# Minibinder variants against an archaeal ACT domain-containing protein

The target is an ACT domain-containing protein from Archaea.

Target sequence: MKTVTIVTEDRVGLLADVSGILGDNRINISSISAEAHGKTSVLNIVTDNPAKAKAVLKKAGYDVSDFEMVVVRLKNKAGELARFTRELAENGVDIRNAYQFPADRGEAVFGFETSNVPKAKKVVASFS

Starting binder sequence: SLPFTVKVKEEDYNEAVQKRLVKEMAEAKKQGYGPIVVQVDFKDIERGYDVIARLFDELEEELAQ

All structures and binding effects described here are computed from models of the complex, not measured.

## The binder's helices and second strand

With p.Lys29Asp in the binder, predicted binding weakens. The mutation reverses a charge on helix 1, but neither this variant nor the starting design docks reliably, so no contact explains the result. The starting design remains the running best.

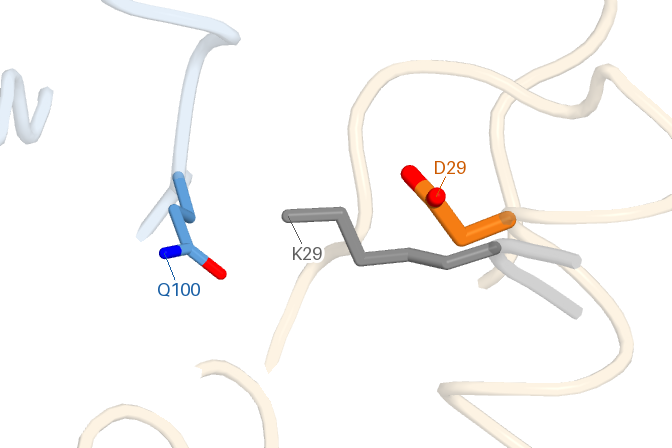
Binder mutation p.Lys29Asp near target Gln100, with the old side chain in gray, the new one in orange and target residues in blue. These views use one predicted model apiece and draw its polar contacts as dashes; only those that persist from model to model count as bonds in the text.

For p.Val38Ile + p.Ile52Val + p.Phe56Asp, predicted affinity goes down. The variant enlarges a strand 2 side chain, trims one on helix 2 and replaces an aromatic ring there with an acid. Its placement is again uncertain, no single mutation can be blamed, and all three are dropped.

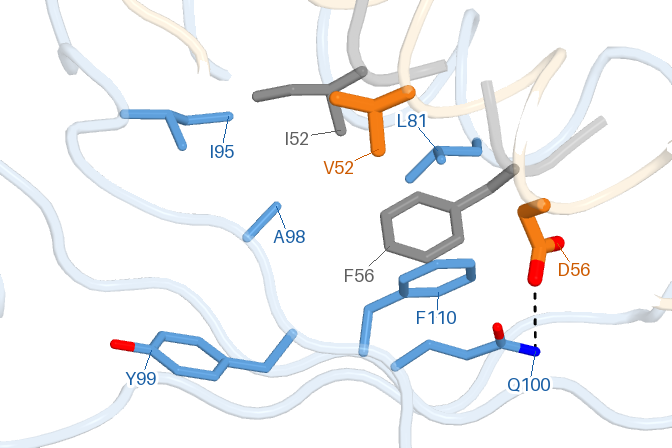
Mutations p.Ile52Val and p.Phe56Asp with target Leu81, Ile95, Ala98 and Phe110.

The forecast for p.Gln39Ser + p.Phe56Met + p.Glu60Arg is worse binding. Strand 2 loses an amide, while helix 2 loses a ring and has a charge reversed. There is still no dependable complex to interpret, and the starting design stands.

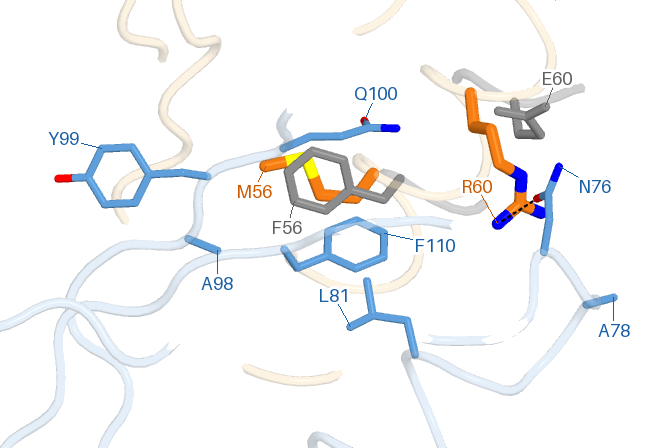
Mutations p.Phe56Met and p.Glu60Arg with target Asn76, Leu81, Gln100 and Phe110.

## Helix 2 along the target's helix

With p.Asp57Glu, predicted binding improves. The binder now settles into a defined position, with Glu57 on helix 2 grazing target Gly79 and Ala82. The extra methylene may help the acid reach the target, although such light contacts hardly explain the change. This variant becomes the running best.

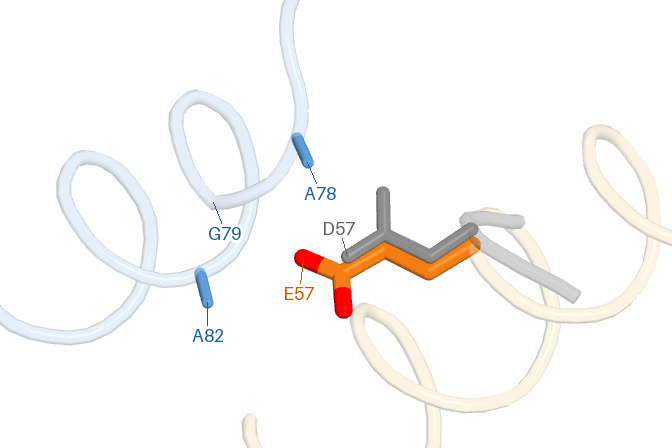
Mutation p.Asp57Glu with target Ala78, Gly79 and Ala82.

For p.Tyr49Asn, predicted affinity rises sharply. Tyr49 on helix 2 lies against target Thr85, Leu88, Ala89, Val93 and Ile95 and hydrogen-bonds to the Val93 backbone. Asn49 keeps that bond, adds bonds to the main chain of Thr85 and Ile95, and uses its own backbone to bond to Thr85. It still rests against Thr85, Ala89 and Ile95.

A compact amide, able both to donate and to accept hydrogen bonds, probably suits these exposed backbone groups better than a bulky ring. Elsewhere, binder Ile45 gains contact with target Gly92, and binder Phe56 leaves target Tyr99. Asn49 joins Glu57 in the running best.

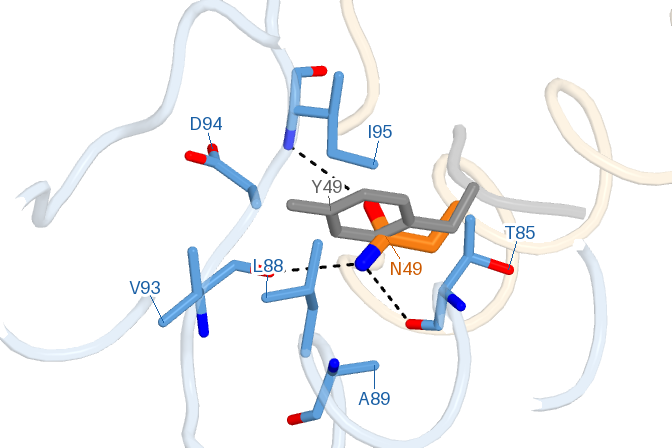
Mutation p.Tyr49Asn with target Thr85, Ala89, Val93 and Ile95.

The forecast for p.Gly48Asn is worse binding. Gly48 on helix 2 has no persistent partner, whereas Asn48 hydrogen-bonds to target Asp94 and the Ile95 backbone. Binder Pro3 also meets target Asp63, while binder Val37 loses target Asn97. These contacts do not readily explain the decline, and the variant is set aside.

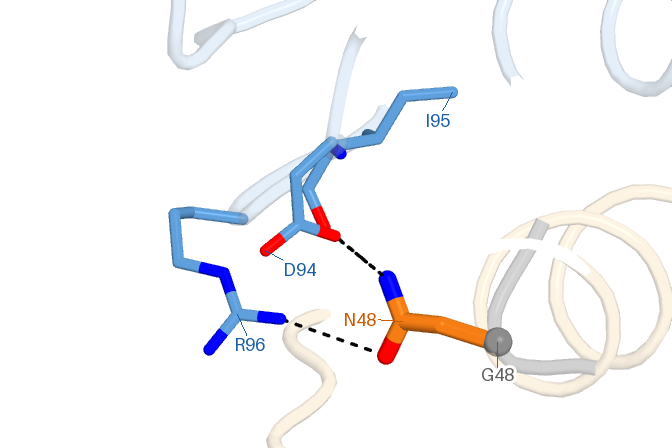
Mutation p.Gly48Asn with target Asp94, Ile95 and Arg96.

With p.Glu57Lys, predicted binding weakens. In the running best, Glu57 hydrogen-bonds to the backbone of target Gly79, but Lys57 finds no lasting contact. A carboxylate can accept a bond from a backbone NH and lysine cannot, which may account for the difference. Binder Glu60 also loses its bond to target Gln100, although binder Asp50 gains contact with target Arg86. Glu57 stays.

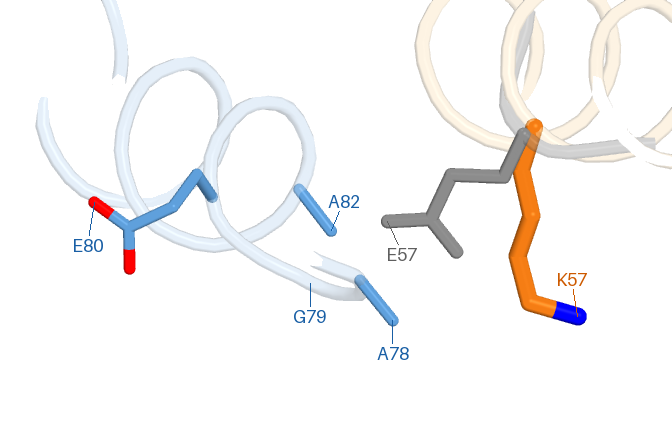
Mutation p.Glu57Lys with target Gly79, Glu80 and Ala82.

For p.Ile45Val + p.Ile52Met + p.Phe56Leu, predicted affinity falls steeply. Along helix 2 of the running best, Ile45 covers target Ala89, Gly92 and Asp94, Ile52 meets Ile95 and Ala98, and Phe56 nestles among Leu81, Ala98, Gln100 and Phe110. The rejected variant no longer docks reliably. All three replacements are hydrophobic, so size and shape seem to matter, though their separate effects are unknown.

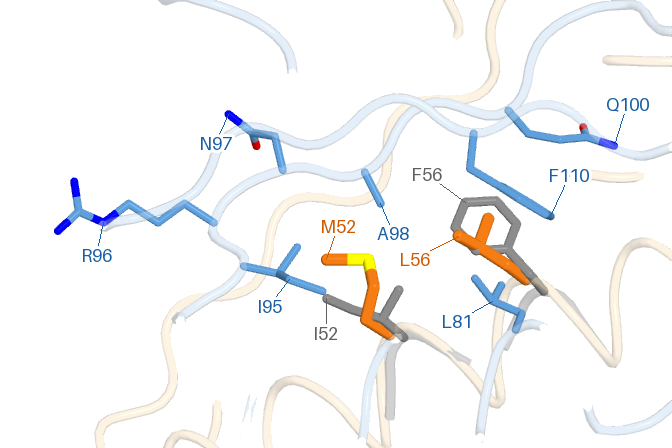
Mutations p.Ile52Met and p.Phe56Leu with target Leu81, Ile95, Ala98 and Phe110.

## The strand edge and the adjoining helix

The forecast for p.Ile36Val + p.Val37Ala + p.Asn49Lys is much worse binding. Before mutation, Ile36 on strand 2 pairs backbone to backbone with target Gln100, Val37 leans on target Asn97 and Tyr99, and Asn49 holds its hydrogen-bond network. Afterward, the binder's position is uncertain. A long, charged lysine is unlikely to reproduce the amide's bonds, but the strand mutations may contribute too. None is kept.

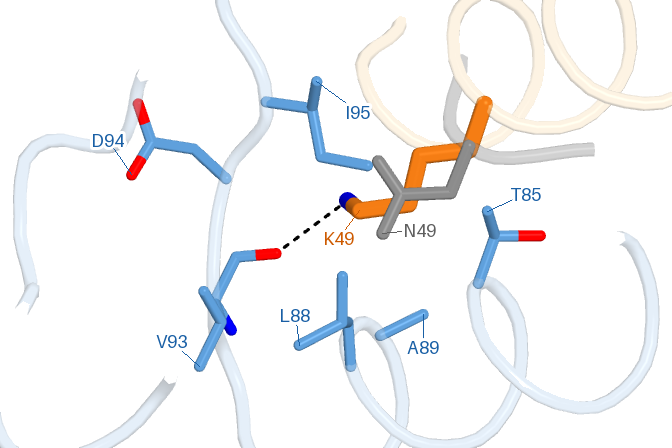
Mutation p.Asn49Lys with target Thr85, Val93 and Ile95.

With p.Leu59Glu, predicted binding holds steady. Either side chain at this helix 2 position only brushes target Gln100, which may be why such different chemistries are tolerated. Binder Glu60 loses its bond to Gln100 without an evident net cost. The running best keeps Leu59.

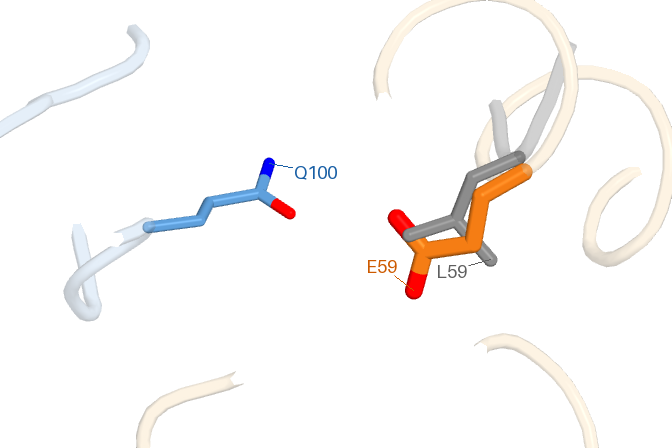
Mutation p.Leu59Glu with target Gln100.

For p.Ala53Glu, predicted affinity drops sharply. Ala53 on helix 2 fits against target Leu81 and Ala82, and the glutamate variant cannot be placed with confidence. The two helices probably approach too closely here to admit a longer side chain, especially one that brings a charge into a nonpolar contact. Ala53 is retained.

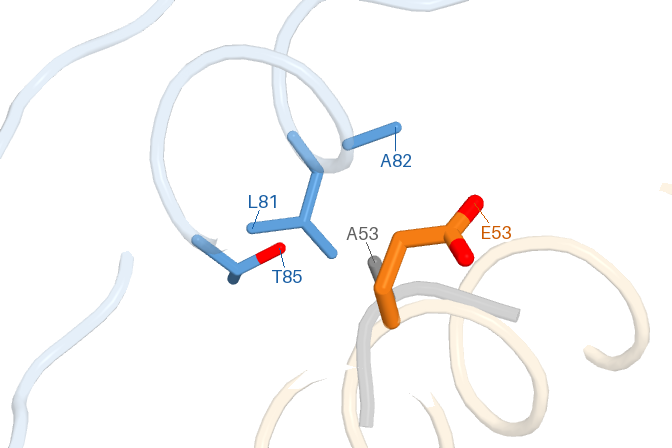
Mutation p.Ala53Glu with target Leu81, Ala82 and Thr85.

The forecast for p.Gly34Ser + p.Val40Ser + p.Gly48Asn is better binding. In the loop before strand 2, Ser34 lightly touches target Pro102, where glycine has no regular partner. Ser40 keeps the strand's backbone bond to target Arg96 but gives up valine's packing against it. Asn48 again bonds to target Asp94 and the Ile95 backbone.

Binder Ala53 gains contact with target Thr85, while three contacts disappear: binder Val37 with target Asn97, Ile52 with Ala98, and the Asn49 backbone with Thr85. Because Asn48 alone is unfavorable on the same background, one or both serines must tip the balance, though the contacts do not show how. All three mutations enter the running best.

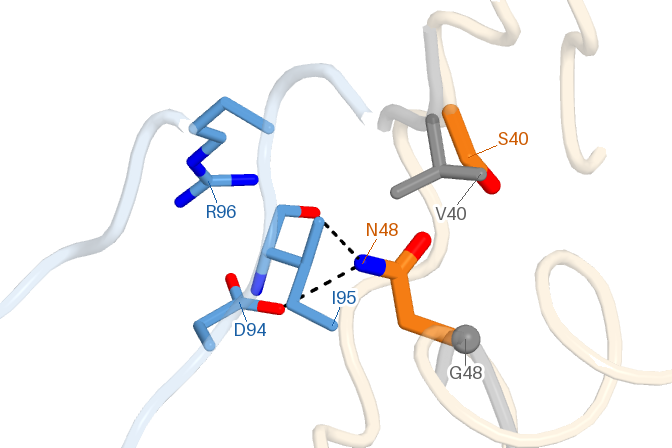
Mutations p.Val40Ser and p.Gly48Asn with target Asp94, Ile95 and Arg96.

## Around target Tyr99, Gln100 and Phe101

With p.Lys29His, predicted binding is essentially unchanged. Lys29 reaches from helix 1 to hydrogen-bond with target Gln100, while the shorter histidine makes no stable contact. Binder Glu46 meanwhile settles against target Ala89. The lysine's bond appears dispensable, but with no gain, Lys29 stays.

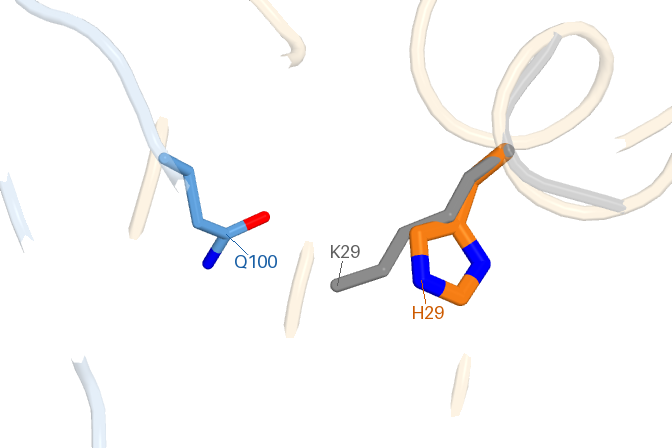
Mutation p.Lys29His with target Gln100.

For p.Val37Ala, predicted affinity stays level. Both side chains rest on target Tyr99, so a methyl group seems sufficient at this strand 2 position. That makes p.Val37Ala a less likely cause of the decline in the earlier triple variant, although the background differs. Val37 is retained.

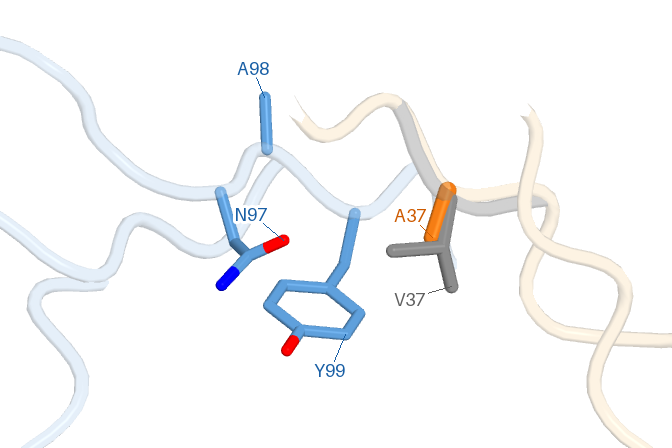
Mutation p.Val37Ala with target Asn97, Ala98 and Tyr99.

The forecast for p.Pro35Met is much worse binding. Pro35, in the loop leading into strand 2, lies against the rings of target Tyr99 and Phe101. Met35 keeps Phe101 but exchanges Tyr99 for target Val7, and binder Lys29 loses its bond to target Gln100. Proline probably both fits the aromatic pair and restrains the loop, as flexible methionine cannot. Pro35 stays.

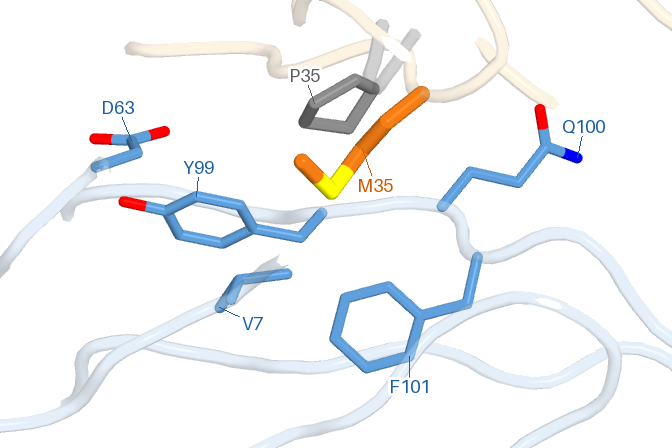
Mutation p.Pro35Met with target Val7, Tyr99 and Phe101.

With p.Phe56Thr, predicted binding weakens greatly. Phe56 occupies the space among target Leu81, Ala98, Gln100 and Phe110, and the threonine variant has no dependable docking position. A small, polar side chain likely leaves this largely hydrophobic pocket unfilled, and its branching also suits a helix poorly. Phe56 is kept.

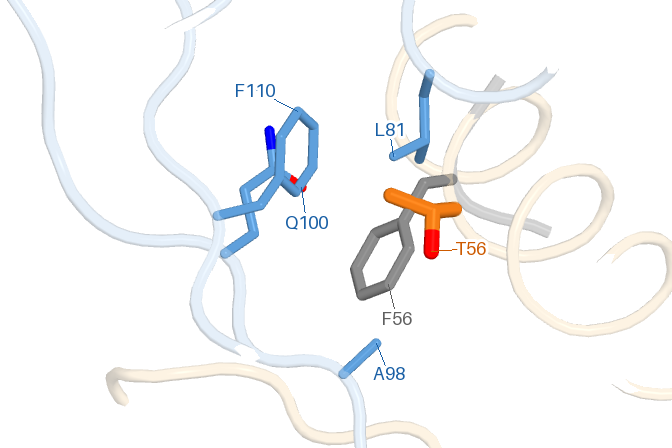
Mutation p.Phe56Thr with target Leu81, Ala98, Gln100 and Phe110.

## The ends of helix 2

For p.Glu46His, predicted affinity stays about the same. Glu46 skims target Ala89, whereas the histidine ring sits more fully against it, and the backbone of binder Asn49 regains its bond to target Thr85. The added contacts bring no clear benefit, suggesting a permissive position. The running best keeps Glu46.

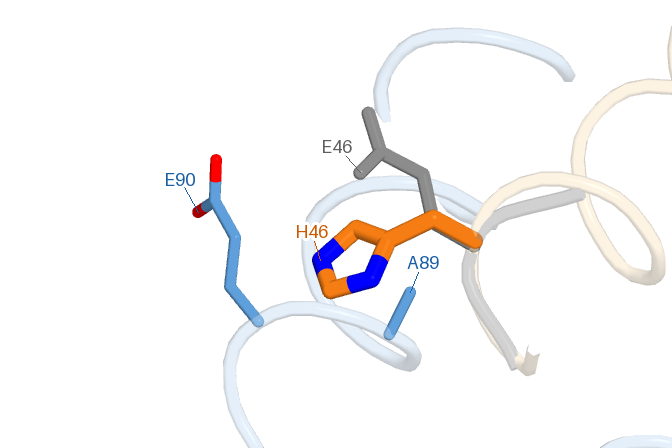
Mutation p.Glu46His with target Ala89 and Glu90.

The forecast for p.Phe56Trp + p.Glu57Lys + p.Glu60Met is much worse binding. In the running best, Phe56 fills its pocket, Glu57 now bonds to the backbone of target Ala82, and Glu60 bonds to target Gln100. The variant does not dock reliably and is discarded. Tryptophan may overfill the pocket, and Lys57 is unfavorable alone on an earlier background, but the loss cannot be assigned to one mutation.

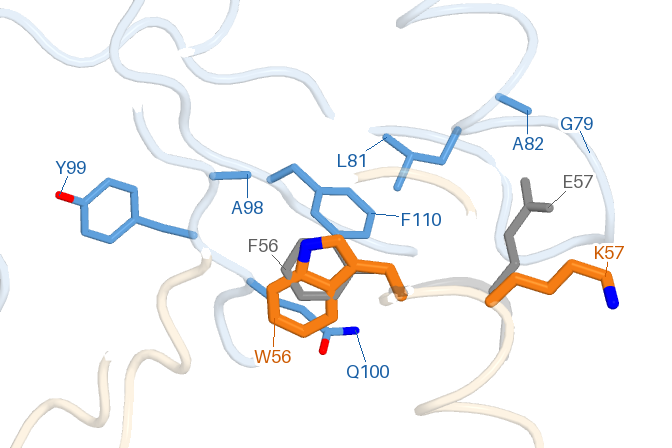
Mutations p.Phe56Trp and p.Glu57Lys with target Leu81, Ala82, Gln100 and Phe110.

With p.Ile36Met + p.Ile45Glu + p.Asn48Arg, predicted binding weakens markedly. The original residues supply backbone pairing with target Gln100 (Ile36), packing on Ala89, Gly92 and Asp94 (Ile45), and bonds to Asp94 and Ile95 (Asn48). The variant's placement is uncertain, and it is dropped. Glu45 could repel target Asp94, arginine may be too long at position 48, and methionine favors strands less than isoleucine, but these effects are not separated.

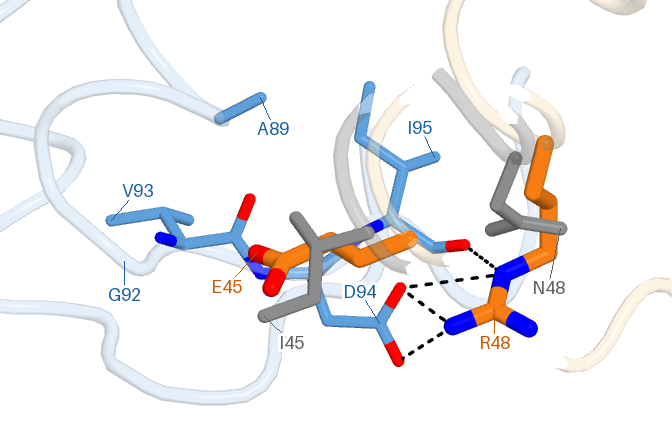
Mutations p.Ile45Glu and p.Asn48Arg with target Ala89, Gly92, Asp94 and Ile95.

## What the target wants from a binder

The best design overall carries p.Gly34Ser + p.Val40Ser + p.Gly48Asn + p.Tyr49Asn + p.Asp57Glu. It forms a confidently modelled interface and is predicted to bind far better than the starting design.

Final binder sequence: SLPFTVKVKEEDYNEAVQKRLVKEMAEAKKQGYSPIVVQSDFKDIERNNDVIARLFEELEEELAQ

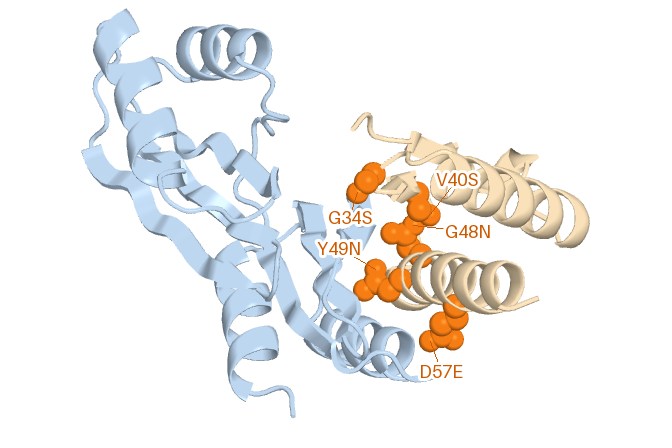
The final complex, with the target in pale blue, the binder in pale orange and side chains that differ from the start as orange spheres.

The predictions favor a binder that pairs a strand with the target's sheet edge and lays a helix alongside. Binder residues 36, 38 and 40 bond through their backbones to target Gln100, Ala98 and Arg96, respectively. Gln39 bonds to target Asn97, and a proline at position 35 is preferred against target Tyr99 and Phe101.

On the helix, the models favor phenylalanine at 56 for the pocket by target Leu81 and Phe110, a small alanine at 53, and an asparagine at 49 to engage the backbone of target Thr85, Val93 and Ile95. Ile45 and Ile52 add nonpolar packing, although neither is tested alone. Glutamate is preferred to aspartate or lysine at 57, and Asp50 forms a salt bridge with target Arg86. Asn48 is favored only in company with Ser34 and Ser40.

Positions 29, 37, 46 and 59 tolerate the single substitutions tried. The predictions argue against a large ring at 49, a long charged side chain at 53, a small polar one at 56 and a flexible replacement for Pro35. They also caution against assuming that an added hydrogen bond or contact will strengthen binding.